A helical minibinder against the NAD(+) diphosphatase of Polarella glacialis

The surface covered by the binder on the Polarella glacialis NAD(+) diphosphatase consisted of a strand, several loops rich in proline and other nonpolar residues, and the edges of neighbouring helices. The binder, a 63-residue miniprotein, met this surface mainly through its first and third helices. All structures and effects on binding described here were computed, and none has been tested by experiment.

The target sequence, which may represent one domain of the enzyme, was: MFCGSCGHKTESIECGLKRRCTSSSCAARFYPRVNPACIMLVRHPTDLRKCLLGRSKGWPPGMWSCLAGFLEVSESLEDAIVREVSEEAGISVDIERGVDILGSQPWPIGRNQSCDLMIGRDSGGVGVWAATAQIAVNVDEMEDIRWFDLSEVLEMLATPMGTVGKKNLPSQVAISHHLVRRWVDRLTALGH

The starting binder sequence was: DLFPFFFYLLAAFDLYVWQGLTPEEAFEKLRGDLKDKLKDPEKRRFFYATMAIMIRNYRRLNR

Predicted structure:
């Protein structure tokens, strides 16, 4: 990569957080972009034992995850959650029923080869609540989206990522896995 | 080109931890497994950056 100010090579500094021109007379610095994103575990409006999971085109066979998407200009986190779930799954979200933020994580690859900031959301125990249950999959982006029952999810949590012939979740390093585990733990604590 | 490598790292790290390795042991095993691929500077930089993120995420999420 070459400096836009003087044309010399740049180098990474501060563990890749910045780049600087290698010319001693220039010393220009450049900053990579960070693209905030949301990731949400969506609970079924009436069946406490169901959560919404999806898979994108090109994912490893059998892998399912929480829905996720980038924040757009002028959106709050809640705005992005409502928009993404509606756009991908045709599901209305009931923000007023509760939203519980689990936390956030860095993610090393994003759409434009930039780092993603993934924010997990949780409510009333885990995630957000759907207001509607009828799924309309946006097939331009998603391969499939389904309601998963607690028993299916328990089997998936016991299955290493990439296991051939079995449904699985992203690695234990992903906040998506933890959103699902927390949902299961809270249901178990309530006697389900 | 790095996307398939990323998914490989995720799956392999998860499998090693499932087998009882610590995050550090999983990292060292992956480094050994990939020594020929890590001769490529781009893959080496991506590997170390990604593993640092994955270990930190694992520790925070699984405490």
């Amino acid at each position: 990569m070459f400096c836009g100010s003087c044309g010399h090579k740049t180098e990474s500094i501060e563990c890749g957080l910045k780049r600087r021109c290698t010319s001693s007379s220039c010393a220009a610095r450049f900053y990579p972009r960070v693209n905030p994103a949301c990731i949400m575990l969506v609970r079924h409006p009436t069946d406490l034992r169901k959560c919404l999971l999806g898979r994108s085109k090109g994912w490893p066979p059998g892998m399912w995850s929480c829905l996720a998407g980038f924040l757009e200009v002028s959106e709050s986190l809640e705005d992005a959650i409502v928009r993404e779930v509606s756009e991908e799954a045709g599901i209305s979200v009931d923000i007023e029923r509760g939203v519980d933020i689990l936390g956030s994580q860095p993610w090393p690859i994003g759409r434009n080869q930039s780092c993603d900031l993934m924010i997990g959301r949780d409510s009333g125990g885990v995630g957000v609540w759907a207001a509607t249950a009828q799924i309309a999959v946006n097939v331009d982006e998603m391969e499939d989206i389904r309601w998963f029952d607690l028993s299916e999810v328990l089997e998936m949590l016991a299955t290493p990522m990439g296991t051939v012939g079995k449904k699985n979740l992203p690695s234990q390093v992903a906040i998506s896995h933890h959103l699902v585990r927390r949902w299961v733990d809270r249901l178990t604590a309530l006697g389900h | 080109d790095l996307f398939p490598f990323f998914f490989y790292l995720l799956a392999a790290f998860d499998l090693y931890v499932w087998q009882g390795l610590t995050p550090e042991e999983a990292f060292e095993k992956l480094r050994g497994d990939l020594k020929d691929k890590l001769k490529d500077p781009e893959k080496r930089r991506f590997f170390y950056a990604t593993m640092a993120i994955m270990i930190r995420n694992y520790r925070r999420l699984n405490r």

In the starting model, the binder's first helix lay across the target's W107 to I109, the loop bearing W59 and P60, and the loops bearing M161 and S171. Its third helix followed the target's Q105 to I109 and reached V173, I175 and H178. Each step introduced a pair of mutations into the baseline, the best design up to that point, and was judged against it.

1. The R56->M, N57->L variant showed reduced predicted binding to the target. In the baseline, the binder's R56 only grazed target P106, whereas N57 lay against target Q105 and V173 and hydrogen-bonded to the backbone of P106. Leucine is close to asparagine in size, but its side chain cannot form that bond, which may explain the decline. The variant could not be placed reliably on the target, so its own contacts were unknown, and it was discarded.

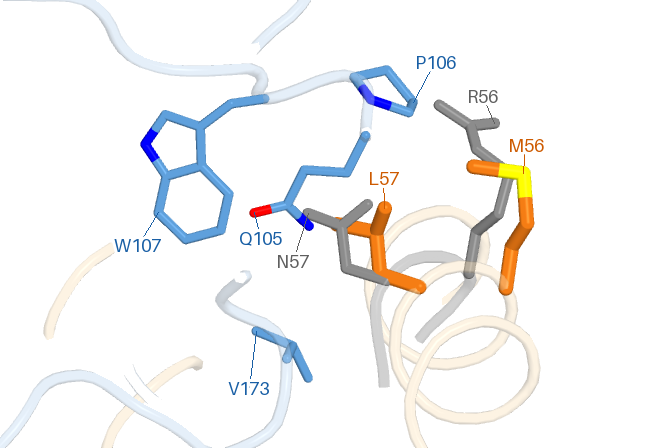
The N57->L and R56->M mutations near target Q105, P106, W107 and V173, with old side chains in gray, new ones in orange and target residues in blue. The close-ups each come from a single predicted structure, whose polar contacts are dashed; the description keeps to bonds found in a majority of the models.

2. With N57->D and L61->S engineered into the binder, the target was predicted to find it a far looser partner. Aspartate keeps the shape of the binder's N57 but lacks the amide group that can donate a hydrogen bond to target P106. Serine removes most of the nonpolar side chain that L61 had set against target I175 and H178. Either loss could have mattered, but no dependable model of the complex emerged, and the baseline stood.

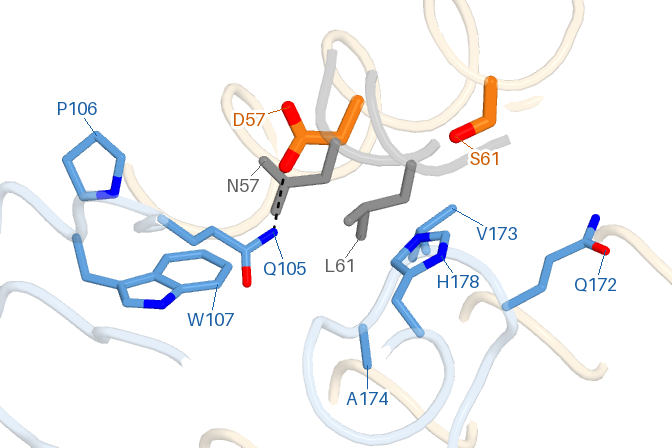
The N57->D and L61->S mutations beside target Q105, P106, V173 and H178.

3. As for F6->L with L61->Q, the binder was predicted to hold the target more loosely. Its F6 had covered target W107, P108 and I109, a patch well suited to a broad aromatic ring and probably less well filled by leucine. Glutamine at 61 would have brought a flexible, polar side chain to target I175. These explanations remained tentative because the variant's position on the target was uncertain, and neither mutation was kept.

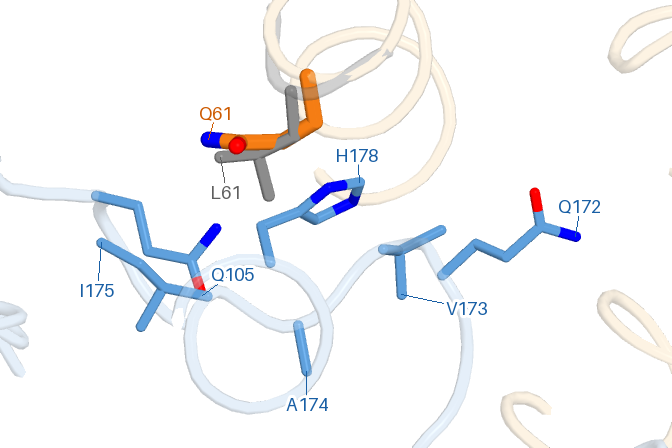
The L61->Q mutation beside target Q105, V173, I175 and H178.

4. Given F7->I and D14->Y, the binder was expected to bind the target far worse. Its D14 had formed hydrogen bonds with target S171 and Q172 and with the backbone of M161 and Q172. A bulky tyrosine could hardly reproduce the fit of a compact carboxylate among these loops. Isoleucine also offered less reach than F7, which had touched target W59, P60, M63 and M161. No convincing binding geometry was found, and the pair was rejected.

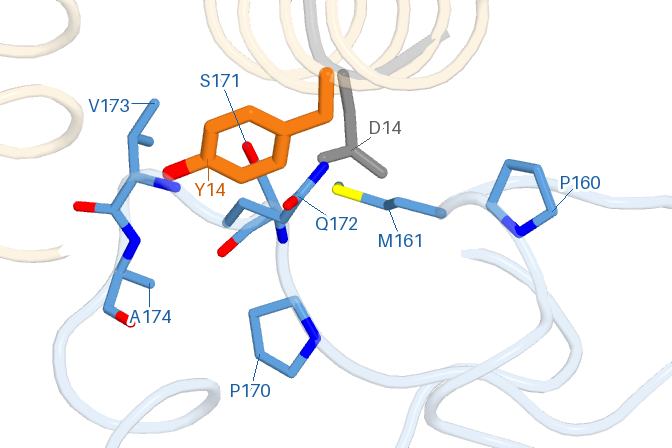
The D14->Y variant laid onto the earlier design's pose, near target M161, S171, Q172 and V173.

5. The F6->L, N62->D variant showed weaker predicted binding. The binder again gave up the ring that covered target W107 to I109. Its N62, in the loop after the third helix, had hydrogen-bonded to the backbone of target Q172, and aspartate could not replace it as a donor. Both variants carrying F6->L had now fallen short, although neither isolated that mutation. This complex was also too uncertain to interpret, and the baseline was retained.

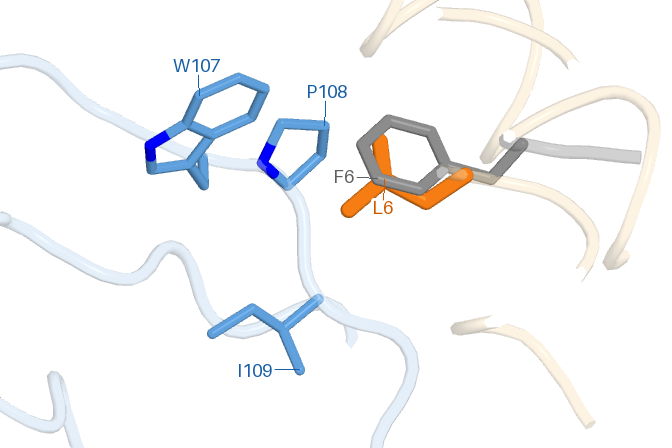
The F6->L mutation against target W107, P108 and I109.

6. With T50->W and N57->S built in, the binder was predicted to be a looser partner for the target. Its T50 had rested on target P108, where a much larger tryptophan may have been difficult to accommodate. Serine at 57 remained polar but may have been too short to reach the backbone of target P106. Without a trustworthy model these possibilities could not be examined, and both mutations were dropped.

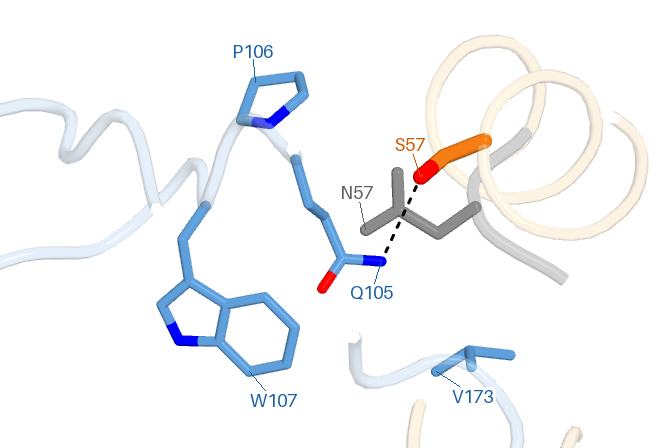
The N57->S mutation near target Q105, P106, W107 and V173.

7. In the case of F3->H with L61->W, the binder was predicted to bind more tightly. Its H3 kept the contact with target I109 and also reached Q113. W61 remained against target I175 and H178, extended to L102 and hydrogen-bonded to Q105, although the backbone bond from L61 to H178 was no longer seen. An indole combines a large nonpolar face with a hydrogen-bond donor, which plausibly suited this mixed site. The two contributions could not be separated, and both mutations entered the baseline.

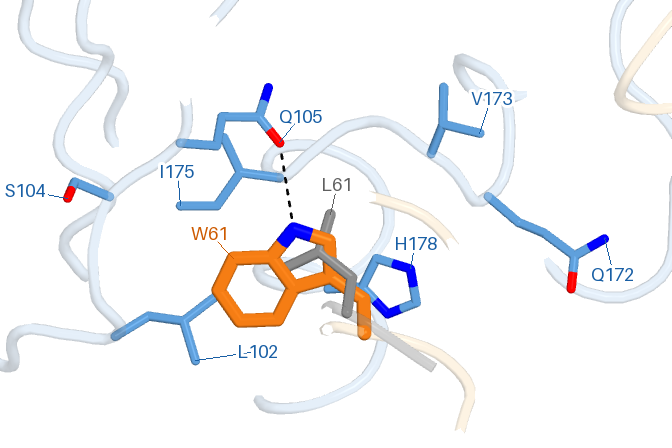
The L61->W mutation among target L102, Q105, I175 and H178.

8. On receiving L10->E and A49->K, the binder was expected to bind the target better. Its E10 preserved the leucine's contacts with target W107, M161 and S171 while adding hydrogen bonds to the side chain and backbone of S171. Glutamate apparently suited a site needing a nonpolar stem and a polar tip. K49 reached target P108, whereas alanine had made no steady contact. Elsewhere in the binder, I53 gained contact with target W107, and D14 lost its bond to S171. Both mutations were carried forward.

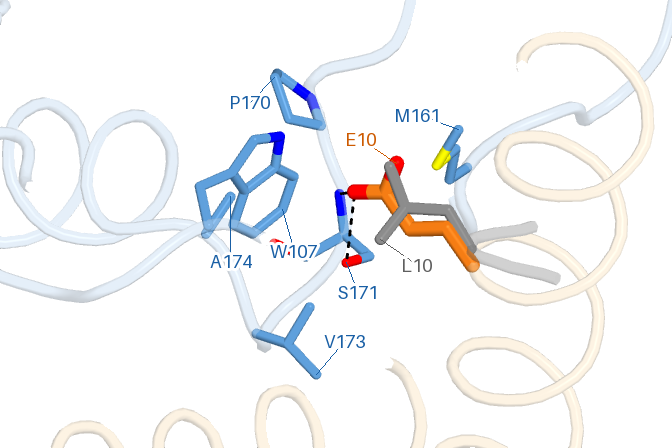
The L10->E mutation beside target W107, M161 and S171.

9. The Y58->F, W61->L variant showed greatly reduced predicted binding. The binder's F58 lay against target Q172 and V173 just as tyrosine had. The restored L61 regained its backbone bond to target H178 but lost the tryptophan's contacts with L102 and G103 and its bond to Q105. Further along the same helix, K49 left target P108, I53 left W107, and N57 lost a bond to the backbone of V173. The pattern suggested that the tryptophan helped seat the whole helix, and the baseline was left unchanged.

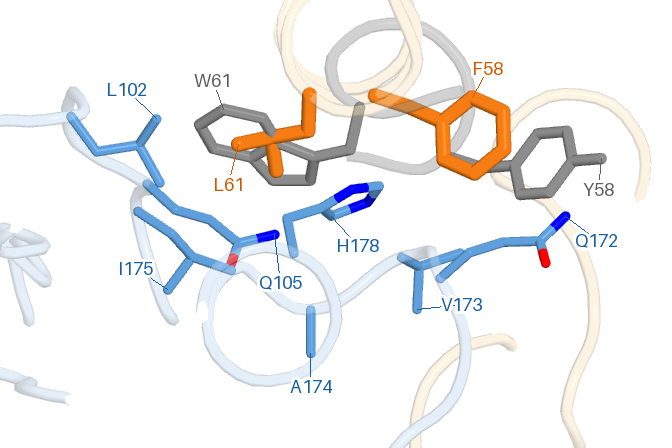
The W61->L and Y58->F mutations near target L102, Q105, Q172, V173, I175 and H178.

10. Once W18->R and M54->F were engineered into the binder, the target was predicted to find it a tighter partner. The binder's W18 had simply leaned on target A158 and P160. R18 stayed against P160 and hydrogen-bonded to the backbone of L157 and A158, at the end of a helix where exposed carbonyls would suit a positively charged donor. F54 kept the methionine's contact with target V173 and added W107. Either mutation or both could have produced the gain, and they were adopted together.

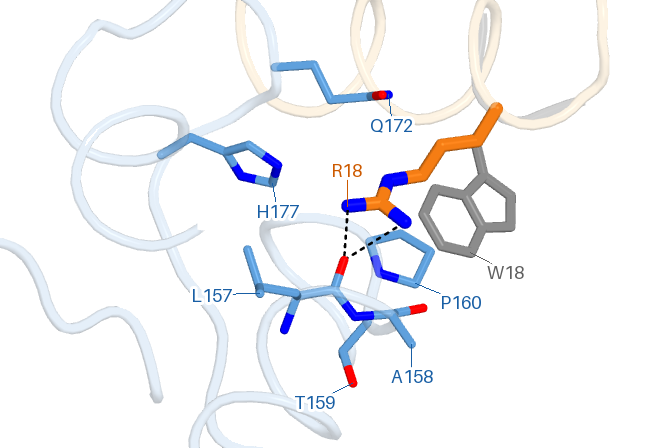
The W18->R mutation beside target L157, A158 and P160.

11. As for R18->L with Y58->H, the binder was predicted to hold the target far more loosely. Leucine at 18 could not supply the arginine's bonds to the backbone of target L157 and A158. Histidine at 58 offered a smaller, more polar ring to target Q172 and V173. Both changes were plausible causes, but the variant gave no credible bound arrangement and was set aside.

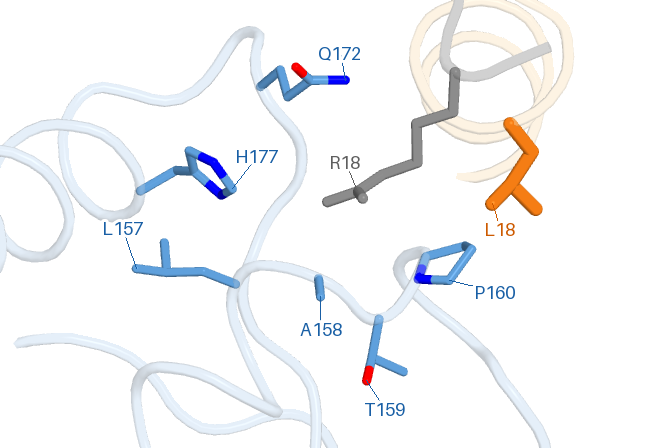
The R18->L variant laid onto the earlier design's pose, near target L157, A158 and P160.

12. Given A11->L and N57->D, the binder was expected to bind worse. Its L11 touched target M161, as alanine had. D57 still hydrogen-bonded to target Q105, but lost contact with V173 and the bonds to the backbone of P106 and V173, consistent with a need for the asparagine's amide. The binder's D14 also lost its backbone bond to target M161, and K49 disengaged from P108. New contacts from binder F7, R18 and R60 to target M161, Q172 and S104, respectively, evidently did not compensate. The baseline was kept.

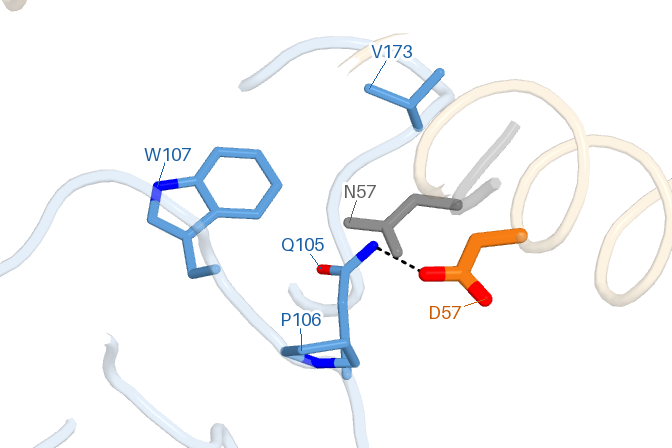
The N57->D mutation beside target Q105, P106 and V173.

13. The E42->K, Y58->F variant showed essentially unchanged predicted binding. Neither residue at binder position 42 made steady contact with the target, and F58 preserved the contacts with target Q172 and V173. The binder's R60 gained a bond to the backbone of target S104 without evident benefit. The tyrosine hydroxyl therefore seemed dispensable, which pointed to W61->L as the likelier cause of the decline in step 9. The variant was not adopted.

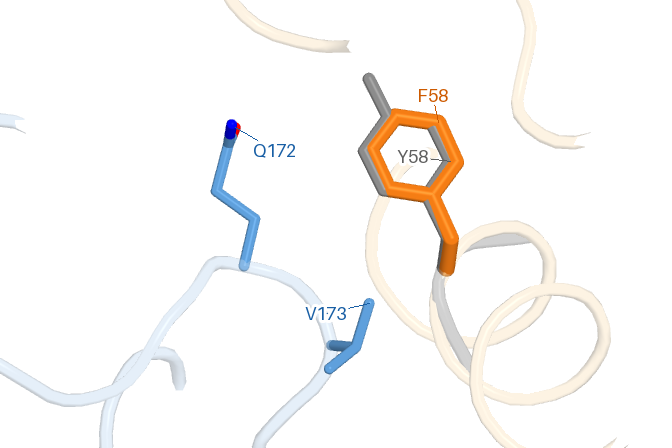
The Y58->F mutation against target Q172 and V173.

14. With R45->A and I53->T introduced, the binder was predicted to be a much looser partner. Its R45 had no lasting contact with the target, whereas I53 lay across target P106, W107 and P108. Placing a smaller, polar threonine on this hydrophobic stretch was the more obvious liability, although an indirect effect of R45->A could not be excluded. The complex could not be modelled with confidence, and the pair was rejected.

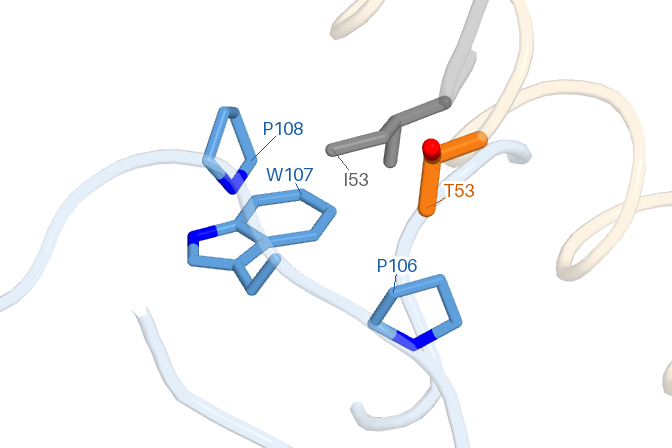
The I53->T variant laid onto the earlier design's pose, near target P106, W107 and P108.

15. In the case of E10->S with D14->Y, the binder was predicted to bind far more loosely. Both carboxylates that had engaged the target's loops at M161, S171 and Q172 were removed. Serine was probably too short to cover target W107 and M161 as either leucine or glutamate had, and tyrosine at 14 accompanied a large decline, as in step 4. No reliable placement was obtained, and the baseline remained.

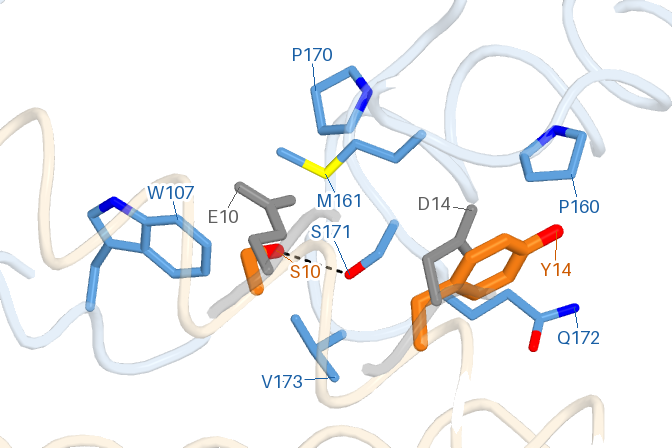
The E10->S and D14->Y mutations near target W107, M161, S171 and Q172.

The best design overall came from step 10 and carried F3->H, L10->E, W18->R, A49->K, M54->F and L61->W. It was predicted to bind far better than the starting design, and its interface was modelled with confidence.

Its sequence was: DLHPFFFYLEAAFDLYVRQGLTPEEAFEKLRGDLKDKLKDPEKRRFFYKTMAIFIRNYRRWNR

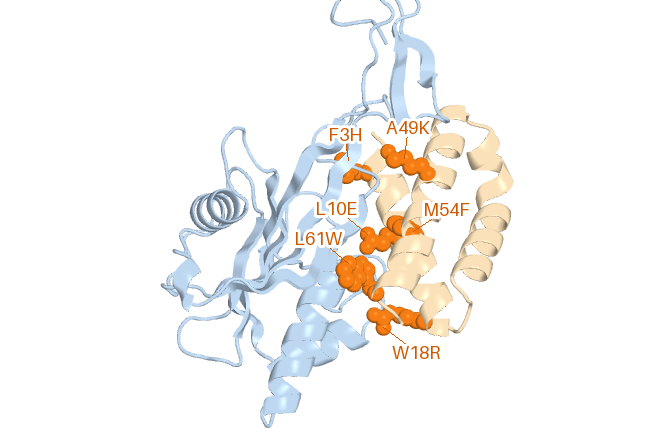
The final complex, with the target in pale blue, the binder in pale orange and the side chains that differ from the start as orange spheres.

Taken together, the predictions favored broad nonpolar cover of the target's P106 to I109 and V173, supplied by binder F6, I53 and F54, with the long side chain of K49 reaching P108. Binder position 58 accepted tyrosine or phenylalanine, while position 61 did best with a tryptophan spanning target L102, Q105, I175 and H178. Around this core, the favored designs placed polar groups against the target's backbone: binder H3 at G110, E10 at S171, D14 at M161 and Q172, R18 at L157 and A158, N57 at P106 and V173, and N62 at Q172. Because mutations were made in pairs, these individual assignments remained inferences. The predictions argued against replacing binder N57, putting tyrosine at 14 or leucine at 18, shortening the side chain at 10, and using smaller or more polar residues in place of F6, I53 and W61.